# Substitutions in a minibinder against RuvC

The target was the crossover junction endodeoxyribonuclease RuvC from Chloroflexota.

Target sequence: MRAGGELPEPRSASLPLRVLGIDPGLAVTGYAIVDERGQGGTLVTSGTVKSTTKMARADRLGRIFDATRALIEEFAPHEVAIEQQYVGDNVRSAMVVGEARAAAMVAASISGLPVFEFAPRSVKESVTGWGAAPKQQVAQMVLVALGLTDVSGPLDVTDAAAIALARIADARIEIAMARR

Starting minibinder: EDEDEDEESAEEFEDAVVDMAMEVAKEAIKQGKSEDEILEELRALVQALGFPPLFRYLKEIVKMVQ

All structures and effects on binding described here came from computation, not from measurement.

## Charged and nonpolar contacts on helices 1 and 3

The mutant E14K+F55E+I61Y was predicted to bind far more weakly than the starting design, the first baseline. Binder Glu14 had formed a salt bridge with target Arg172, and Phe55 had packed against target Glu125 and Gly129, while Ile61 had only grazed target Met177. The mutant could not be placed reliably, but Lys14 and Glu55 would each have faced a like charge, a plausible source of repulsion.

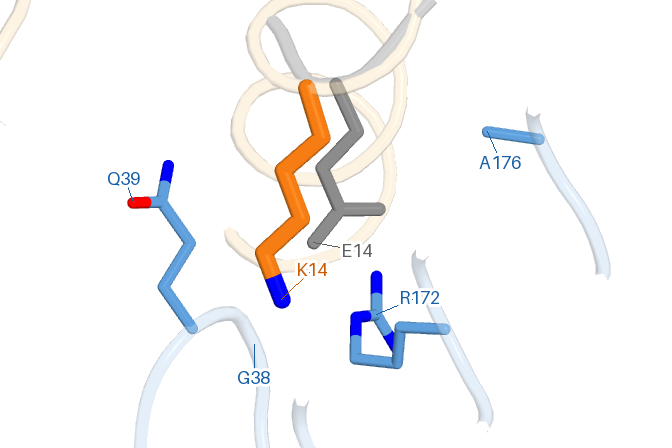
E14K laid onto the earlier pose near target Gly38, Gln39, Arg172 and Ala176, with the old side chain gray, the new one orange and target residues blue. Here and below, any dashes link polar atoms that lie close in one sampled model; a bond that most other predictions lack is treated as absent in the text.

F13H+D15R was predicted to weaken binding. Binder Phe13 had rested on target Gln39, and Asp15 had paired with target Arg179 and Arg180. The new binding mode was uncertain, though an arginine would be expected to repel those positive side chains.

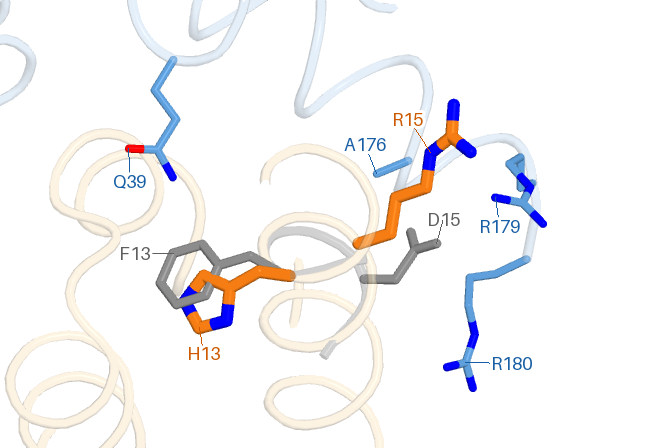
F13H and D15R with target Gln39, Ala176, Arg179 and Arg180.

With L54E+R56Y, predicted binding was much weaker. Binder Leu54 had packed on target Ile173, and Arg56 had contacted target Phe118 and Ser122 and formed a salt bridge with Asp170. Again no dependable pose emerged. Putting a charge against isoleucine and removing the aspartate's partner could both have been costly.

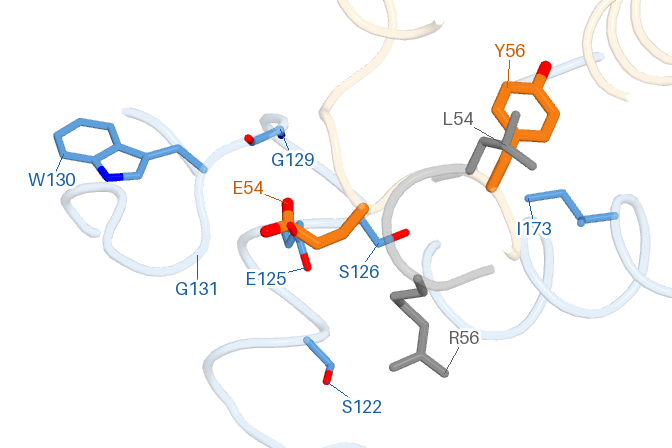
L54E and R56Y laid onto the earlier pose near target Ser122, Glu125, Ser126, Gly129 and Ile173.

E14T+M22L+E60D was predicted to bind more tightly and became the baseline. Binder Thr14 gave up the salt bridge to target Arg172 but packed on both Arg172 and Ile173, contacts suited to its small, partly nonpolar side chain. Leu22 preserved methionine's packing on target Arg180, while the shorter Asp60 largely withdrew from target Met177. Binder Glu11 also gained a salt bridge to target Arg179. The benefit could not be assigned to any one substitution.

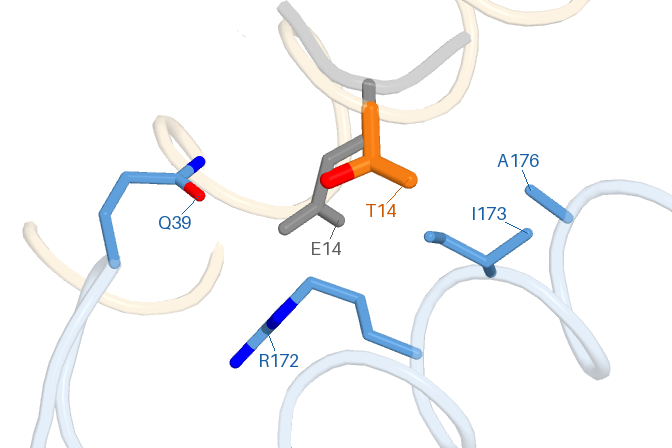
E14T with target Gln39, Arg172, Ile173 and Ala176.

D6E+D15Q+F55W left predicted binding about the same and was not kept. The longer binder Glu6 reached target Gly38 more fully. Gln15 traded a salt bridge with target Arg179 for packing on Ala176 and Arg179 and a hydrogen bond to the Ala176 backbone, while Trp55 lost the contact with target Glu125. Gains and losses may have cancelled.

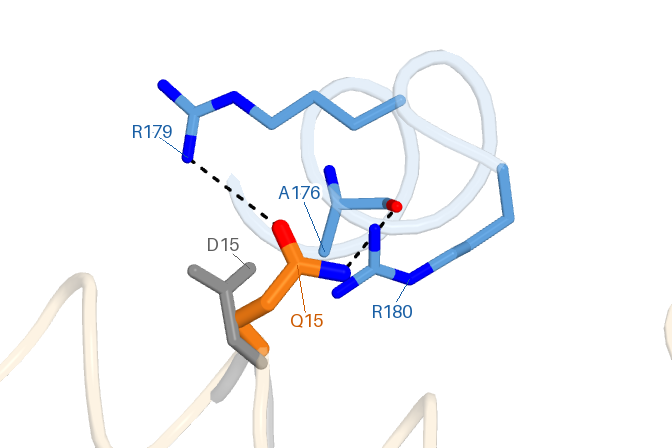
D15Q with target Ala176, Arg179 and Arg180.

## The target's Glu36–Gln39 segment and its Asp170 surface

D4S+E7N was predicted to strengthen binding greatly and became the baseline. Binder position 4 had no persistent target contact before or after. Glu7 had formed a salt bridge with target Arg172 but also sat near the negative target Glu36. Neutral Asn7 gave up that bridge and kept a hydrogen bond to the target's Gly38 backbone. Relief of repulsion was a likely explanation, although Ser4 also removed a negative charge from this acidic end of the binder.

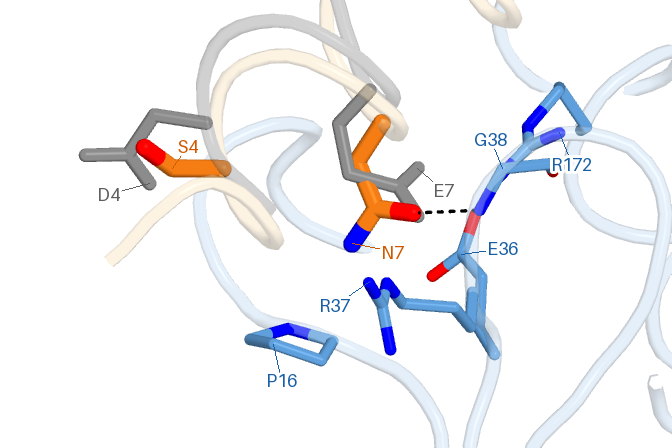
D4S and E7N with target Pro16, Glu36, Arg37, Gly38 and Arg172.

Weaker binding was predicted for E11V+R43K+P53A. Binder Val11 removed another charge near target Glu36 but scarcely reached target Arg172 and Arg179. Lys43 failed to keep arginine's salt bridge with target Glu125, and Ala53 only brushed target Ala169, on which proline had packed. These losses may have outweighed any relief of repulsion.

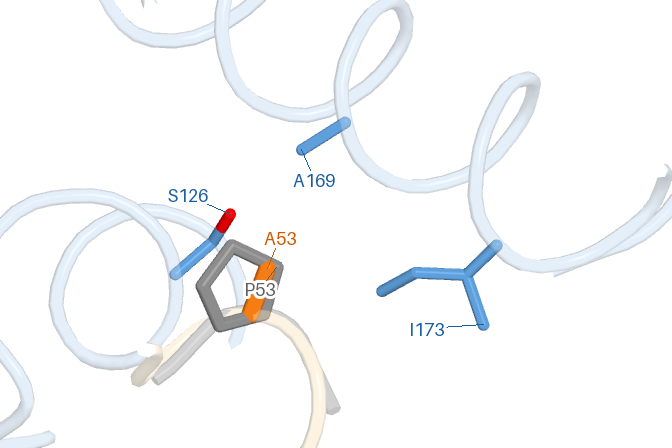
P53A with target Ser126, Ala169 and Ile173.

E3Q+N7E+R56F was predicted to bind much more weakly. Binder Gln3 lost glutamate's salt bridge with target Arg37. Glu7 recovered its bridge to target Arg172, along with the unfavorable approach to Glu36. Phe56 packed on target Ser122, Glu125 and Ser126 but could not replace arginine's charge pairing with Asp170.

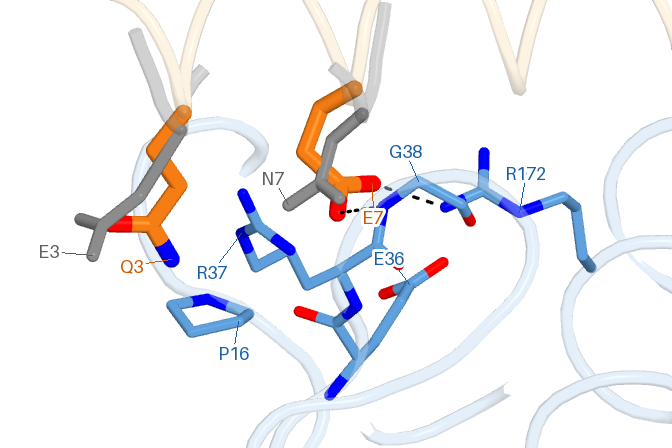
E3Q and N7E with target Pro16, Glu36, Arg37, Gly38 and Arg172.

The related mutant E3V+N7E+R56L was also predicted to weaken binding, though less severely. Binder Val3 made no lasting contact, Glu7 again approached target Glu36, and Leu56 lay on target Ser122 and Glu125 without pairing with Asp170. New contacts from binder Ala10, Pro52 and Phe55 may have softened the loss.

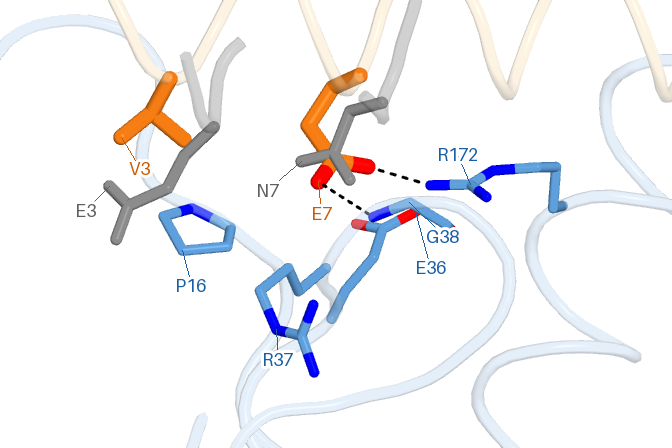
E3V and N7E with target Pro16, Glu36, Arg37, Gly38 and Arg172.

For D15Y+R56I, the prediction was far weaker binding. Binder Tyr15 packed on target Ala176 and Arg179 in place of aspartate's salt bridges to Arg179 and Arg180. Ile56 contacted target Ser122 and Glu125 instead of Phe118 and Asp170. Since the Gln15 mutant had tolerated losing the charge at position 15, suspicion fell on tyrosine's bulk or the loss of Arg56.

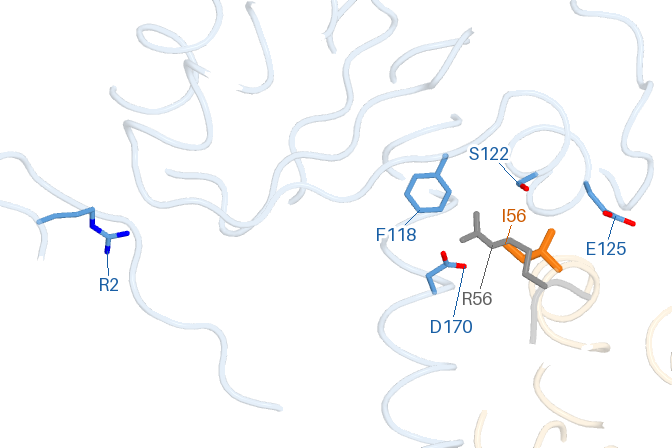
R56I with target Arg2, Phe118, Ser122, Glu125 and Asp170.

## Helix 3 and the surfaces around it

A16M+M20K+F55M was predicted to bind more tightly and became the baseline. Binder positions 16 and 20 made no sustained target contact in either form, and Met55 packed on target Glu125 as phenylalanine had. Binder Pro52 shifted from target Ser126 to Thr128 and Arg56 gained packing on Glu125, while Tyr57 lost its contacts with target Glu174. Flexible methionine may have let helix 3 settle differently, but the contacts did not clearly explain the gain.

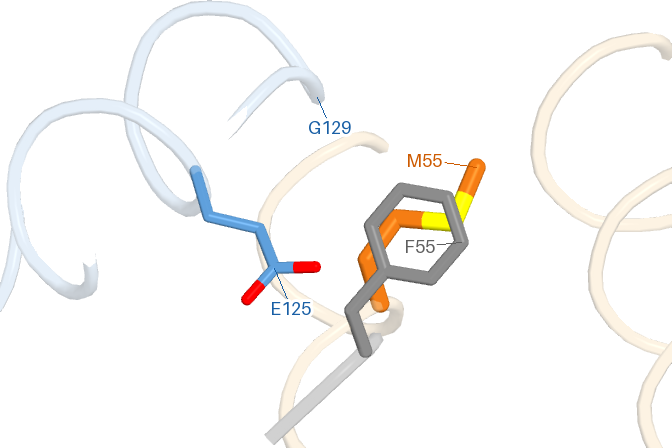
F55M with target Glu125 and Gly129.

E1Q+E5S+D60P made essentially no difference to predicted binding, and the baseline stood. Binder positions 1 and 5 stayed clear of the target, and Pro60, like aspartate, only skimmed target Met177. Removing negative charge away from the contact surface brought no evident benefit here.

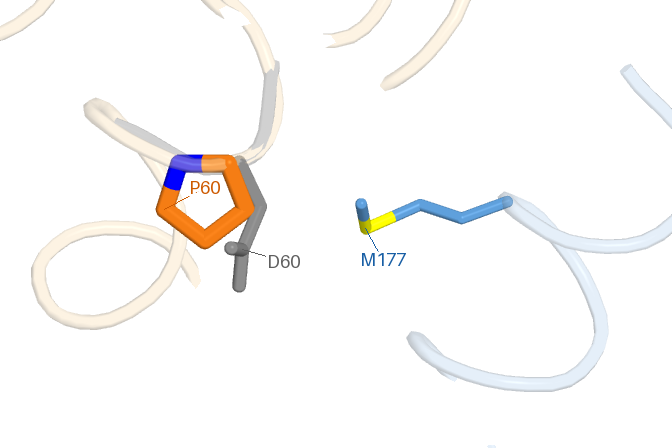
D60P with target Met177.

L22G+P52L+M55I was predicted to bind more weakly. Binder Leu52 retained proline's contacts with target Thr128 and Gly129, and Ile55 touched both Glu125 and Gly129. Gly22, however, had no side chain to lay against target Arg180, and binder Val18 lost its packing on target Ala176 and Met177. Glycine, which tends to destabilize helices, may have loosened this part of helix 1.

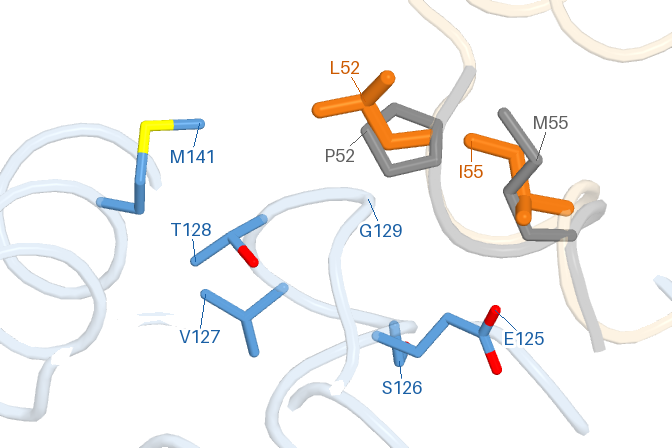
P52L and M55I with target Glu125, Ser126, Thr128 and Gly129.

## Binder residues facing Gly38, Ile173 and the target's C terminus

A10L+L22Y was predicted to weaken binding sharply. Binder Ala10 had fitted against target Gly38 and Gln39, whereas Leu10 touched only Gly38. Tyr22 still packed on target Arg180, but binder Lys26 now lay near that positive residue. The salt bridges from binder Asp6 to target Arg37 and from binder Glu11 to target Arg179 disappeared, suggesting that the larger side chains had displaced helix 1.

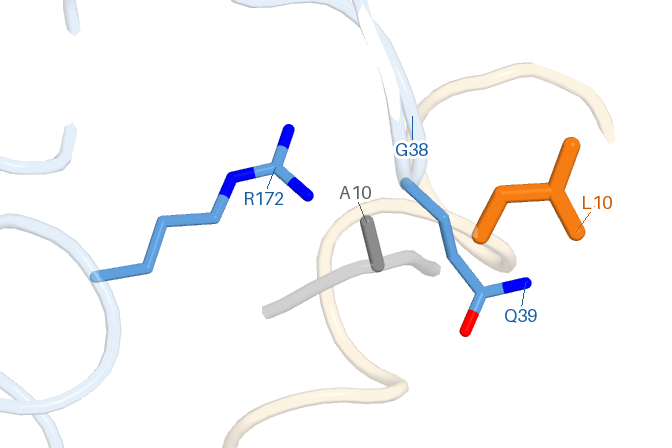
A10L with target Gly38, Gln39 and Arg172.

Predicted binding was nearly unchanged by K26R+A28G+D60P, which was not carried forward. Binder positions 26 and 28 held no stable target contact, and Pro60 remained marginal to target Met177. Binder Tyr57 regained its hydrogen bond to target Glu174 with no apparent advantage.

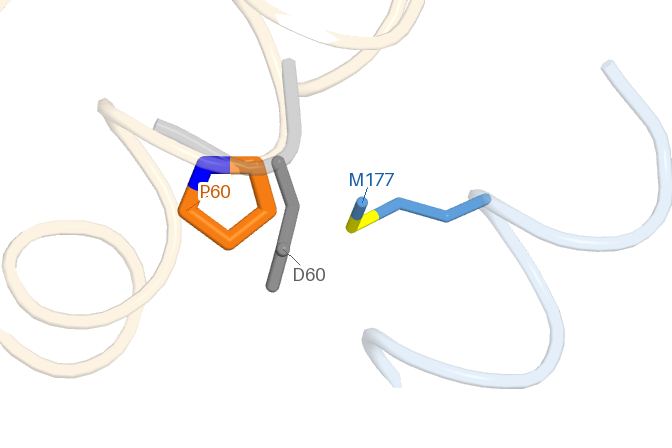
D60P beside target Met177.

A10S+F51V+M64L was predicted to bind far more weakly. Binder Ser10 added hydrogen bonds to target Arg172 and the backbone of Gly38 and Gln39. Val51, however, no longer reached target Ile173 as phenylalanine had, and Leu64 kept target Met177 but lost Arg180. The new hydrogen bonds, which must compete with water, apparently did not make up for the lost packing.

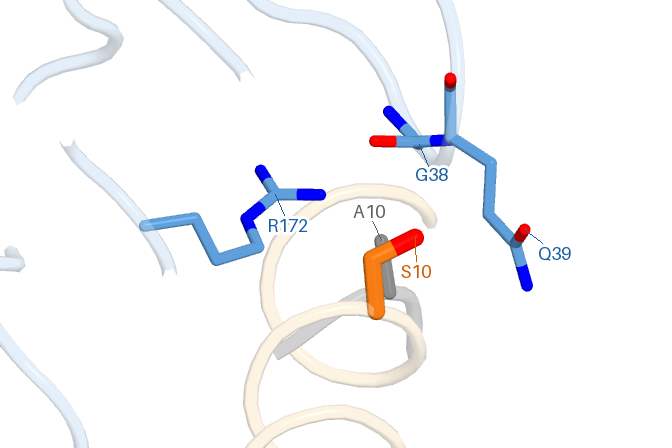
A10S with target Gly38, Gln39 and Arg172.

Much weaker binding was also predicted for N7H+F51R+P53V. Binder His7 lost asparagine's hydrogen bond to target Gly38 and its packing on Glu36 and Arg37. Arg51 left target Ile173 and only grazed Gln39. Val53 spread its contacts from target Ala169 to Ser126, Asp170 and Ile173, yet binder Pro52, Met55 and Arg56 each lost packing, so broader contact at one position may have unsettled its neighbors.

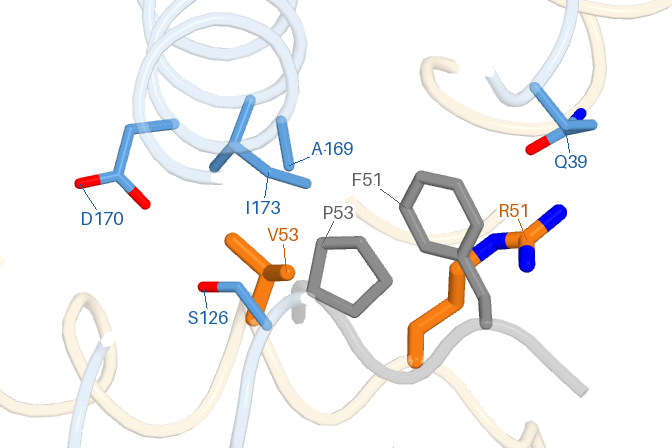
F51R and P53V with target Gln39, Ser126, Ala169, Asp170 and Ile173.

## The resulting interface

The best design carried D4S+E7N+E14T+A16M+M20K+M22L+F55M+E60D. It was predicted to bind far more tightly than the starting design, with a confidently modelled interface.

Final minibinder: EDESEDNESAEEFTDMVVDKALEVAKEAIKQGKSEDEILEELRALVQALGFPPLMRYLKDIVKMVQ

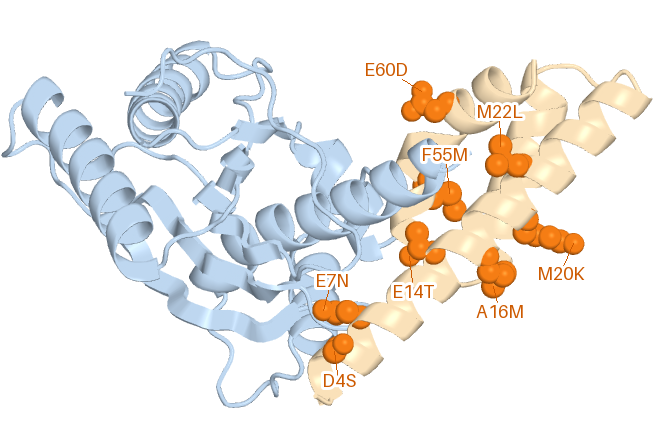
The whole final complex, with the target pale blue, the binder pale orange and side chains that differ from the start as orange spheres.

Because substitutions always came in groups, the preferences at individual positions remained inferences. Along binder helix 1, the predictions favored neutral, hydrogen-bonding Asn7 beside target Glu36 and Gly38, small Ala10 against Gly38 and Gln39, and Thr14 on Arg172 and Ile173. Binder Val18 covered target Ala176 and Met177, and medium-sized, nonpolar Leu22 suited target Arg180. Acidic binder residues at 6, 11, 15 and 19 complemented target Arg37, Arg179 and Arg180, although glutamine appeared tolerable at 15.

In and just before helix 3, the predictions favored nonpolar cover for target Ile173 from binder Phe51, Leu54 and Tyr57, with prolines at 52 and 53 and flexible methionines at 55 and 64. They also favored binder Arg56 paired with target Asp170, as every mutant that replaced it was predicted to bind more weakly. Binder positions 1, 5 and 60 appeared permissive.

The predictions argued against glutamate at binder positions 7, 54 and 55, positive charge at 14 and 15, bulk at 10, glycine or tyrosine at 22, and small or charged replacements for Phe51.